Designing a minibinder against a Paracoccus aldolase

How can a small protein hold on to a surface where long, positively charged side chains mingle with histidines and phenylalanines? Charges and polar rings give up water when covered, so each needs a suitable partner, while the oily patches between them need a close fit. This largely helical site belongs to 2,4-dihydroxyhept-2-ene-1,7-dioic acid aldolase from Paracoccus. All structures and outcomes here are computed, and no predicted rise or fall in binding has been checked by experiment.

The target sequence is: MRMTADFPTARAAALTGTMAKHFGHKIPVTHDDRLAVLTFEMGVARIEAQDASLHLTLEAADTESLERLRAVIESHLMRFAHREEPAPPAWTPPA

The 81-residue binder starts as: SAMEEIEGLLEELAGQPEVQALGRRHPELFRAALRKARGLIREAREAENPEAVKEDTRDQIAEAIFSFVDDAHEPEGLKFQ

The predicted pose of the binder on its target:
Amino acid sequence: MRMTADFPTARAAALTGTMAKHFGHKIPVTHDDRLAVLTFEMGVARIEAQDASLHLTLEAADTESLERLRAVIESHLMRFAHREEPAPPAWTPPA
Amino acid sequence: SAMEEIEGLLEELAGQPEVQALGRRHPELFRAALRKARGLIREAREAENPEAVKEDTRDQIAEAIFSFVDDAHEPEGLKFQ
Repeated sequence: MRMTADFPTARAAALTGTMAKHFGHKIPVTHDDRLAVLTFEMGVARIEAQDASLHLTLEAADTESLERLRAVIESHLMRFAHREEPAPPAWTPPA
Repeated sequence: SAMEEIEGLLEELAGQPEVQALGRRHPELFRAALRKARGLIREAREAENPEAVKEDTRDQIAEAIFSFVDDAHEPEGLKFQ
């Protein structure tokens, strides 16, 4: 199952790097200049830096795992982007 | 100044009610996070140009505090597989 969102930010590359660094202490992470792939027990999160946004893709085996992954990714993005006072990501329905 | 913005971020994040409450419940983890953050502040103060390292230092301080929040709060489902 999959969810996606765009998350507007002026600090796309910095947020991607911060997310990759933070989670790299805890779980398997691959990261280059524009893409972080975070591999959790409950699923996989992809964070892709755009010019003025992050494109987020979450994949998990079931709805419960997908929602847990969404909550983790969203809460951390909101914390790290706190100074921008962002709106939460507008997630597509699980598919 | 650069150092005021760096030190101010630590005060802001560590002072949040949720962080303080977790710190009272997990004092050793909180002290370790504060030691890491203060070490980062010391490194920035000793830099040839603190302004050049300001944003990276602020990002690292935030990561230290929120790593503590994760560790103090964390159910096992987030942990490394």

Each round mutates the reference, meaning the best design so far. Residues belong to the binder unless marked as the target's.

What does p.Arg58Met do in helix 4, the binder's main contact helix? It scores above the starting design and becomes the reference. Arg58 lies against target Arg83, bringing like charges together. Methionine keeps the packing without the repulsion, which probably explains the gain. Salt bridges also appear from Glu18, Glu55 and Asp59 to target Arg79, Arg11 and Arg83, respectively.

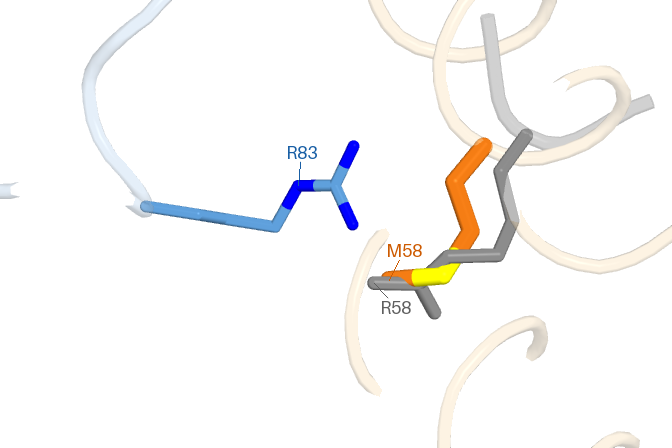
The p.Arg58Met site with target Arg83, showing the old side chain in gray, the new one in orange and target residues in blue. In every panel, a dashed line is a polar contact in that particular model; the discussion ignores those that don't recur across predictions.

How does p.Glu63Gln fare, further along that helix? It scores below the reference and is dropped. Glu63 hydrogen-bonds to target His22 and rests against it and target Phe80. Glutamine keeps the phenylalanine contact but trades the histidine for target Lys21, and the salt bridges of Glu55 and Asp59 to target Arg11 are lost. The neutral amide seems a poorer partner for this histidine.

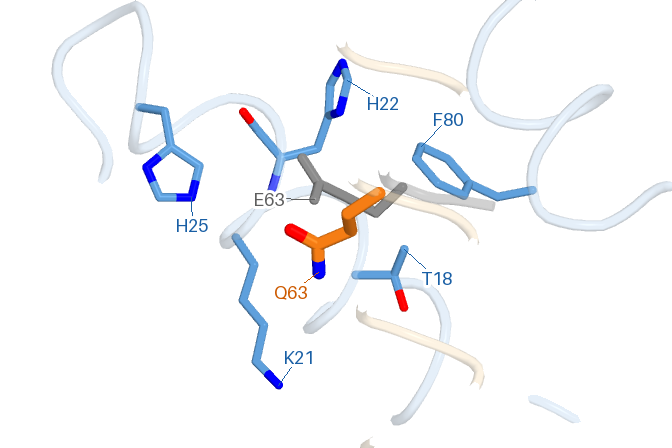
The p.Glu63Gln site with target Thr18, Lys21, His22, His25 and Phe80.

What about p.Ala62Asp next door? This design scores above the reference and replaces it. Alanine only touches target Phe80, whereas aspartate hydrogen-bonds to target His82 and forms a salt bridge with target Arg83. These interactions apparently outweigh the loss of the bridge between Glu18 and target Arg79.

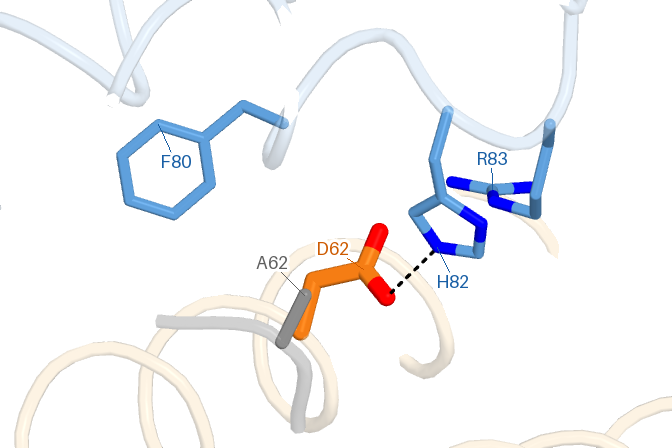
The p.Ala62Asp site with target Phe80, His82 and Arg83.

What follows from p.Glu55Thr, earlier in helix 4? The mutant scores below the reference and is set aside. Glutamate bridges target Arg11 and Arg83, while the shorter, neutral threonine merely grazes the latter. It probably lacks both the reach and the charge to engage them.

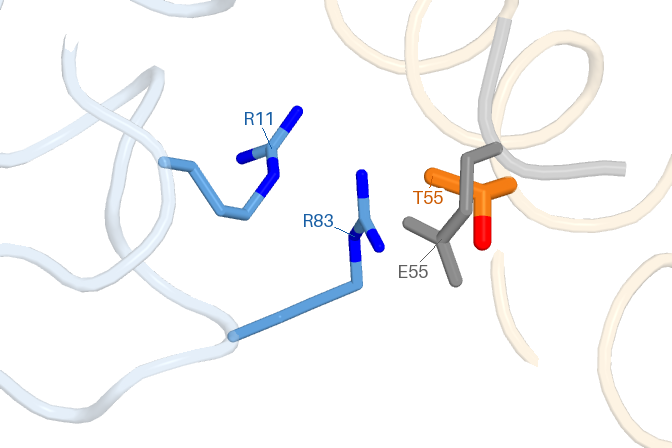
The p.Glu55Thr site with target Arg11 and Arg83.

How does the binder's tail respond to p.Phe80Gln + p.Gln81Ser? The pair scores below the reference, so neither is kept. The binder's Phe80 nestles among target Phe23, Lys26, Phe40, Val72 and His76, and Gln81 just brushes target Glu41. Neither replacement makes a lasting contact. Losing the ring from a largely hydrophobic pocket is the likelier cause, though the mutations are not tested separately.

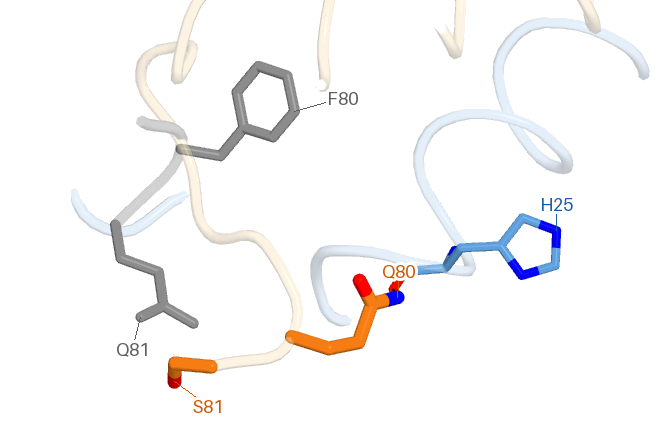
The p.Phe80Gln + p.Gln81Ser sites with target His25, with the old binder laid onto the new pose.

Where does p.Asp62His leave the design? It scores far below the reference, and aspartate stays. The acid's links to target His82 and Arg83 give way to a complex that cannot be placed reliably, so no new contacts can be read. Histidine's extra bulk and lack of negative charge are plausible causes.

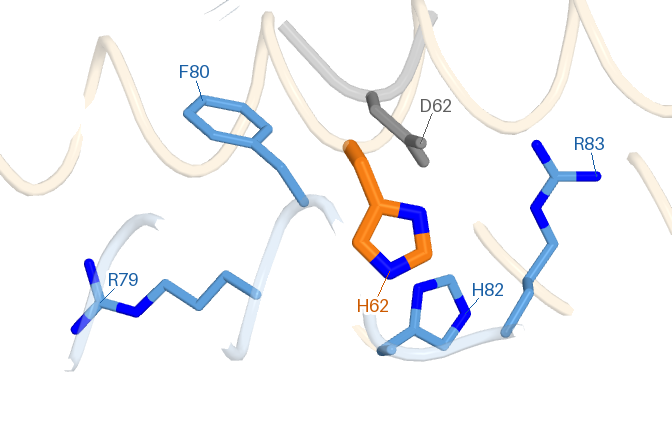
The p.Asp62His site with target Arg79, Phe80, His82 and Arg83.

What is the effect of p.Asp59Asn, one turn away? It scores far below the reference and is discarded. Asparagine has nearly the same shape and still hydrogen-bonds to target Arg11 and Arg83, but aspartate's salt bridges to both are gone. Glu55 also loses target Arg11, and Glu63 loses target His22. The charge itself appears to hold this region in place.

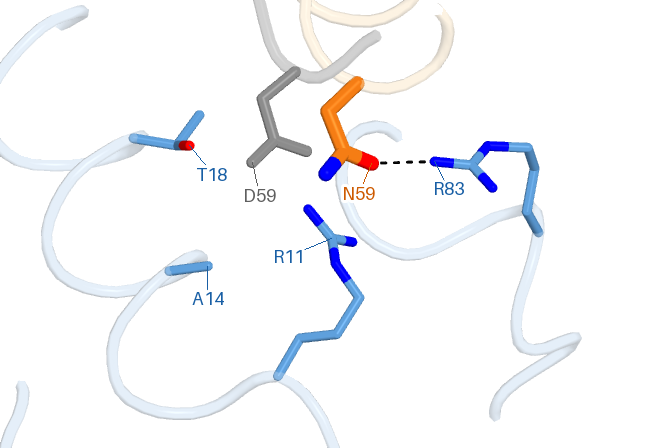
The p.Asp59Asn site with target Arg11, Ala14, Thr18 and Arg83.

What happens with p.Leu9Asn + p.Gly23Ala, in helices 1 and 2? Together they score above the reference, and both are carried forward. Leu9 only skims target His82 and Arg83, whereas asparagine hydrogen-bonds to that histidine, and Leu13 now packs against it too. Position 23 has no persistent target contact either way, although alanine generally steadies a helix better than glycine. Either mutation could be responsible.

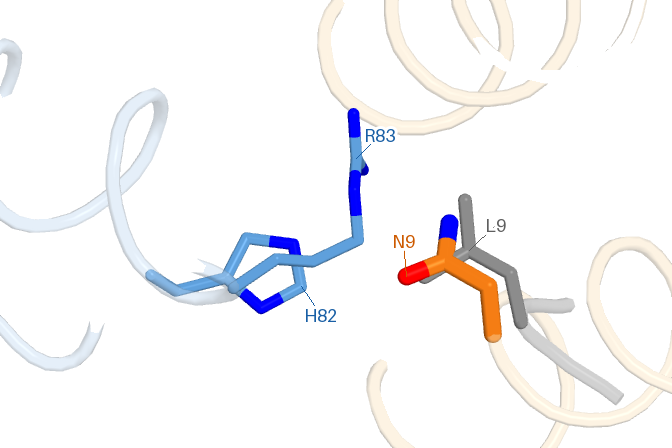
The p.Leu9Asn site with target His82 and Arg83.

How does p.Gln16Arg compare, in the loop after helix 1? It scores above the reference and is retained. Glutamine makes no regular contact with the target, and arginine only just reaches target His82. So faint a touch does not explain the improvement.

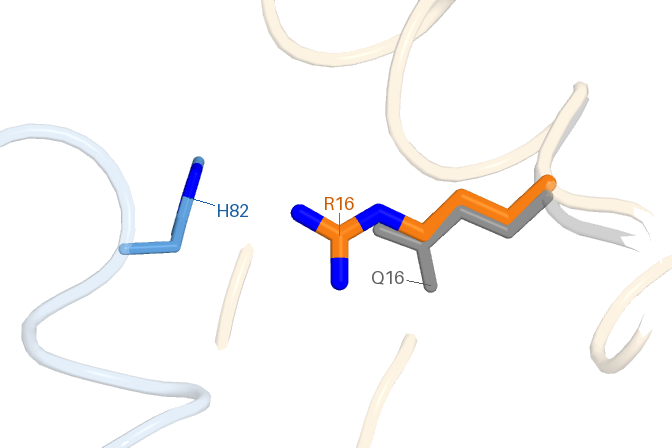
The p.Gln16Arg site with target His82.

What comes of p.Phe66Ser, back on helix 4? The design scores below the reference, and phenylalanine remains. Its ring lies against target Arg79 and Phe80. Serine still touches the phenylalanine and hydrogen-bonds to the arginine, but this presumably cannot replace the broad surface that a ring buries.

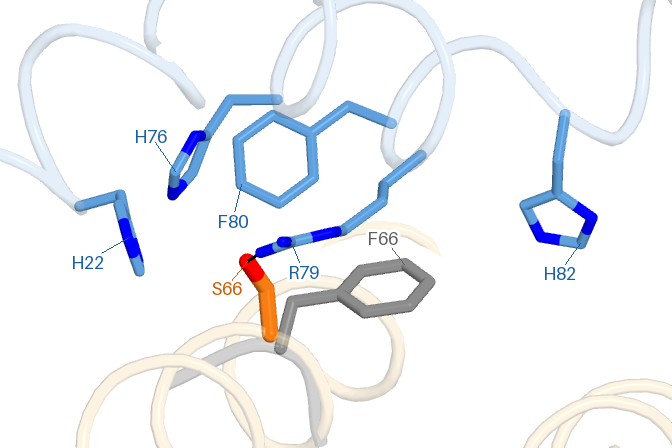
The p.Phe66Ser site with target His22, His76, Arg79, Phe80 and His82.

What does p.Arg35Ala do in helix 3? It scores about level with the reference and is not adopted. Neither side chain engages the target, which fits the unchanged outcome, although the binder's Phe80 loses touch with target Val72.

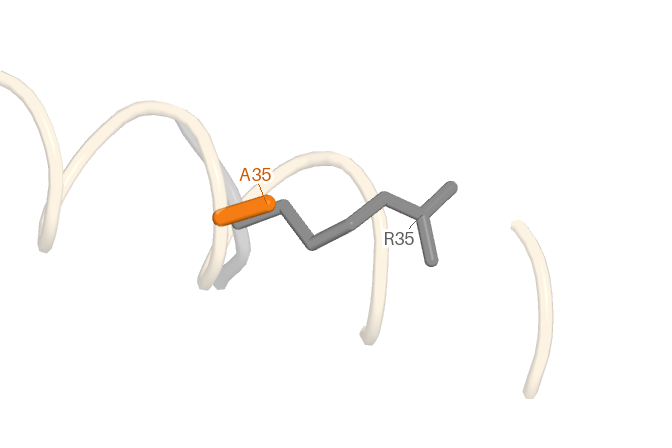
The p.Arg35Ala site, with no target residue near enough to draw.

And p.Pro75Met, at the end of helix 4? This scores above the reference and takes its place. Neither residue holds a contact with the target, but the tail gains a backbone hydrogen bond between Gln81 and target Arg79. Removing proline's constraint on the backbone may let the tail settle differently.

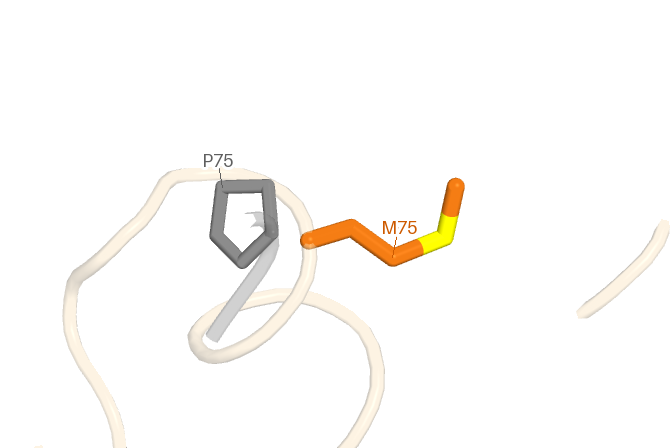
The p.Pro75Met site, with no target residue near enough to draw.

What results from p.Asp59Trp? It scores far below the reference and is rejected. Tryptophan packs against target Arg11, Leu15 and Ala81, replacing aspartate's salt bridges to target Arg11 and Arg83. Glu55 loses target Arg83, and Glu63 loses its hydrogen bond to target His22. New bridges elsewhere do not compensate, and as with asparagine, the missing charge is the likely problem.

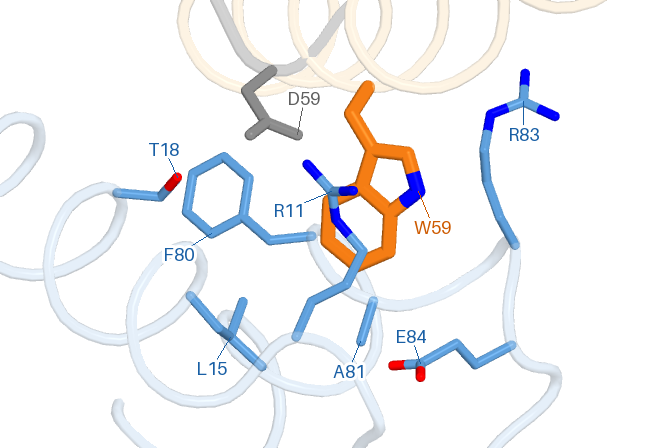
The p.Asp59Trp site with target Arg11, Leu15, Thr18, Phe80, Ala81, Arg83 and Glu84.

How does the charge reversal p.Glu63Lys turn out? It scores far below the reference, so glutamate stays. Lysine gives up the contacts with target His22 and Phe80, leans on target Thr18 and puts its positive charge near target Lys21. Repulsion on top of a lost hydrogen bond would explain a larger drop than glutamine causes.

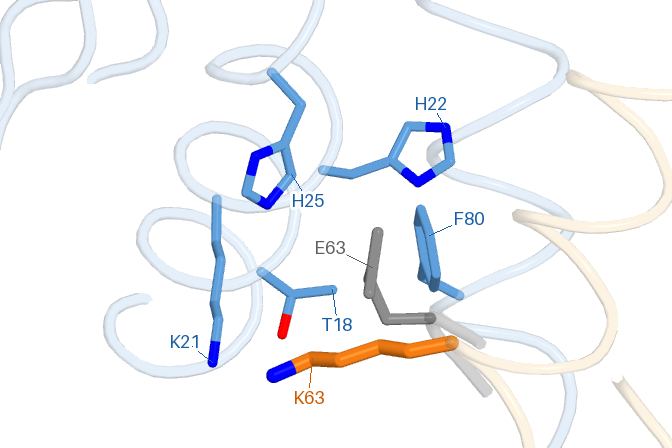
The p.Glu63Lys site with target Thr18, Lys21, His22, His25 and Phe80.

What does p.Asp62Trp bring? The mutant scores far below the reference and is dropped. Tryptophan lies against target Arg79 and His82 but forfeits the hydrogen bond to that histidine and the salt bridge to target Arg83. With alanine, histidine and tryptophan all trailing aspartate, this position seems to suit a compact acid.

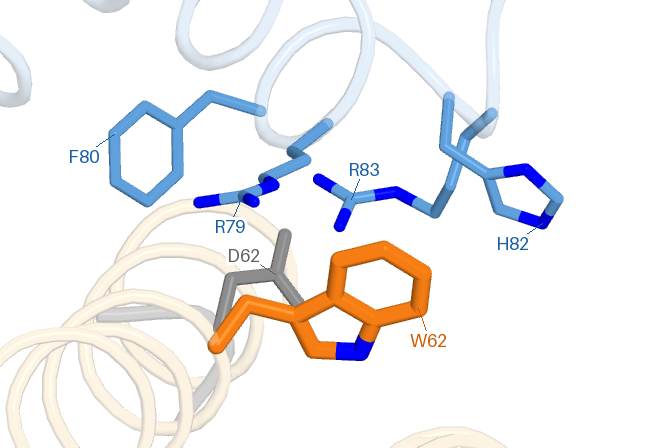
The p.Asp62Trp site with target Arg79, Phe80, His82 and Arg83.

What is the outcome of p.Asp70Gln, late in helix 4? It scores far below the reference and is not kept. Aspartate hydrogen-bonds to target His22 and His76 and forms a salt bridge with target Arg79. Glutamine retains the bond to target His76 but merely touches target His22, and the bridge disappears. The longer, neutral side chain apparently cannot serve all these partners at once.

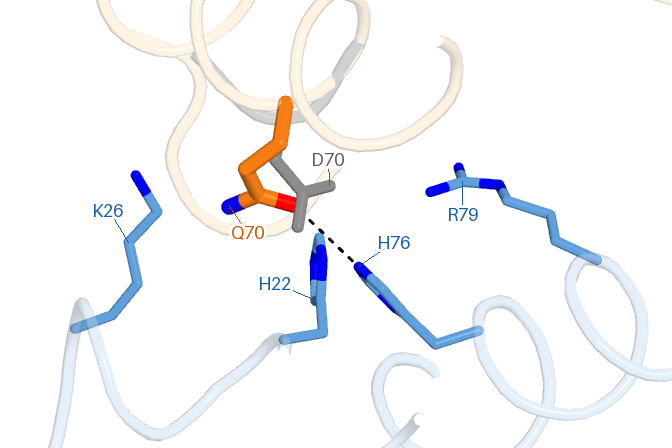
The p.Asp70Gln site with target His22, Lys26, His76 and Arg79.

How does p.Gln20Arg perform in helix 2? It scores much the same as the reference, which stays unchanged. Neither side chain has a stable target contact, and a new touch between Asp62 and target Phe80 makes no evident difference.

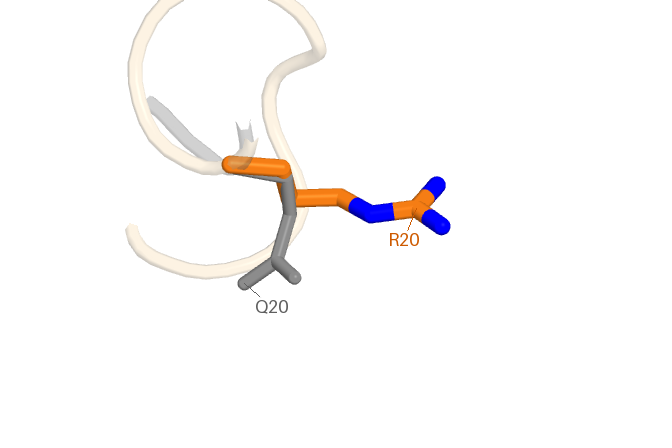
The p.Gln20Arg site, with no target residue near enough to draw.

The best design overall carries p.Leu9Asn + p.Gln16Arg + p.Gly23Ala + p.Arg58Met + p.Ala62Asp + p.Pro75Met. It scores far above the starting design, and its interface is predicted with confidence.

Its sequence is: SAMEEIEGNLEELAGRPEVQALARRHPELFRAALRKARGLIREAREAENPEAVKEDTMDQIDEAIFSFVDDAHEMEGLKFQ

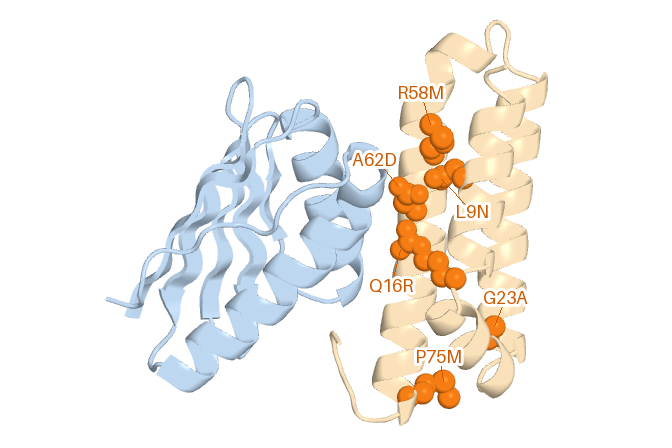
The whole final complex, with the target in pale blue, the binder in pale orange and side chains that differ from the start as orange spheres.

For this target, the predictions favor an acidic face on helix 4. Glu55 and Asp59 pair with target Arg11 and Arg83, Asp62 with target His82 and Arg83, Glu63 with target His22, and Asp70 with target His22, His76 and Arg79. Asp71 also bridges to target Lys26, though it is never varied.

The predictions also favor nonpolar packing alongside these acids: methionine at 58 against target Arg83, an aromatic ring at 66 against target Arg79 and Phe80, and probably another at 80 in the pocket around target Phe23, Phe40 and Val72. The gains involving positions 9, 16, 23 and 75 are harder to assign to particular contacts. The changes to avoid are positive charge at 58 or 63, neutral replacements for the acids at 55, 59, 63 and 70, bulky rings at 59 or 62, and polar side chains in place of the binder's phenylalanines at 66 and, most likely, 80.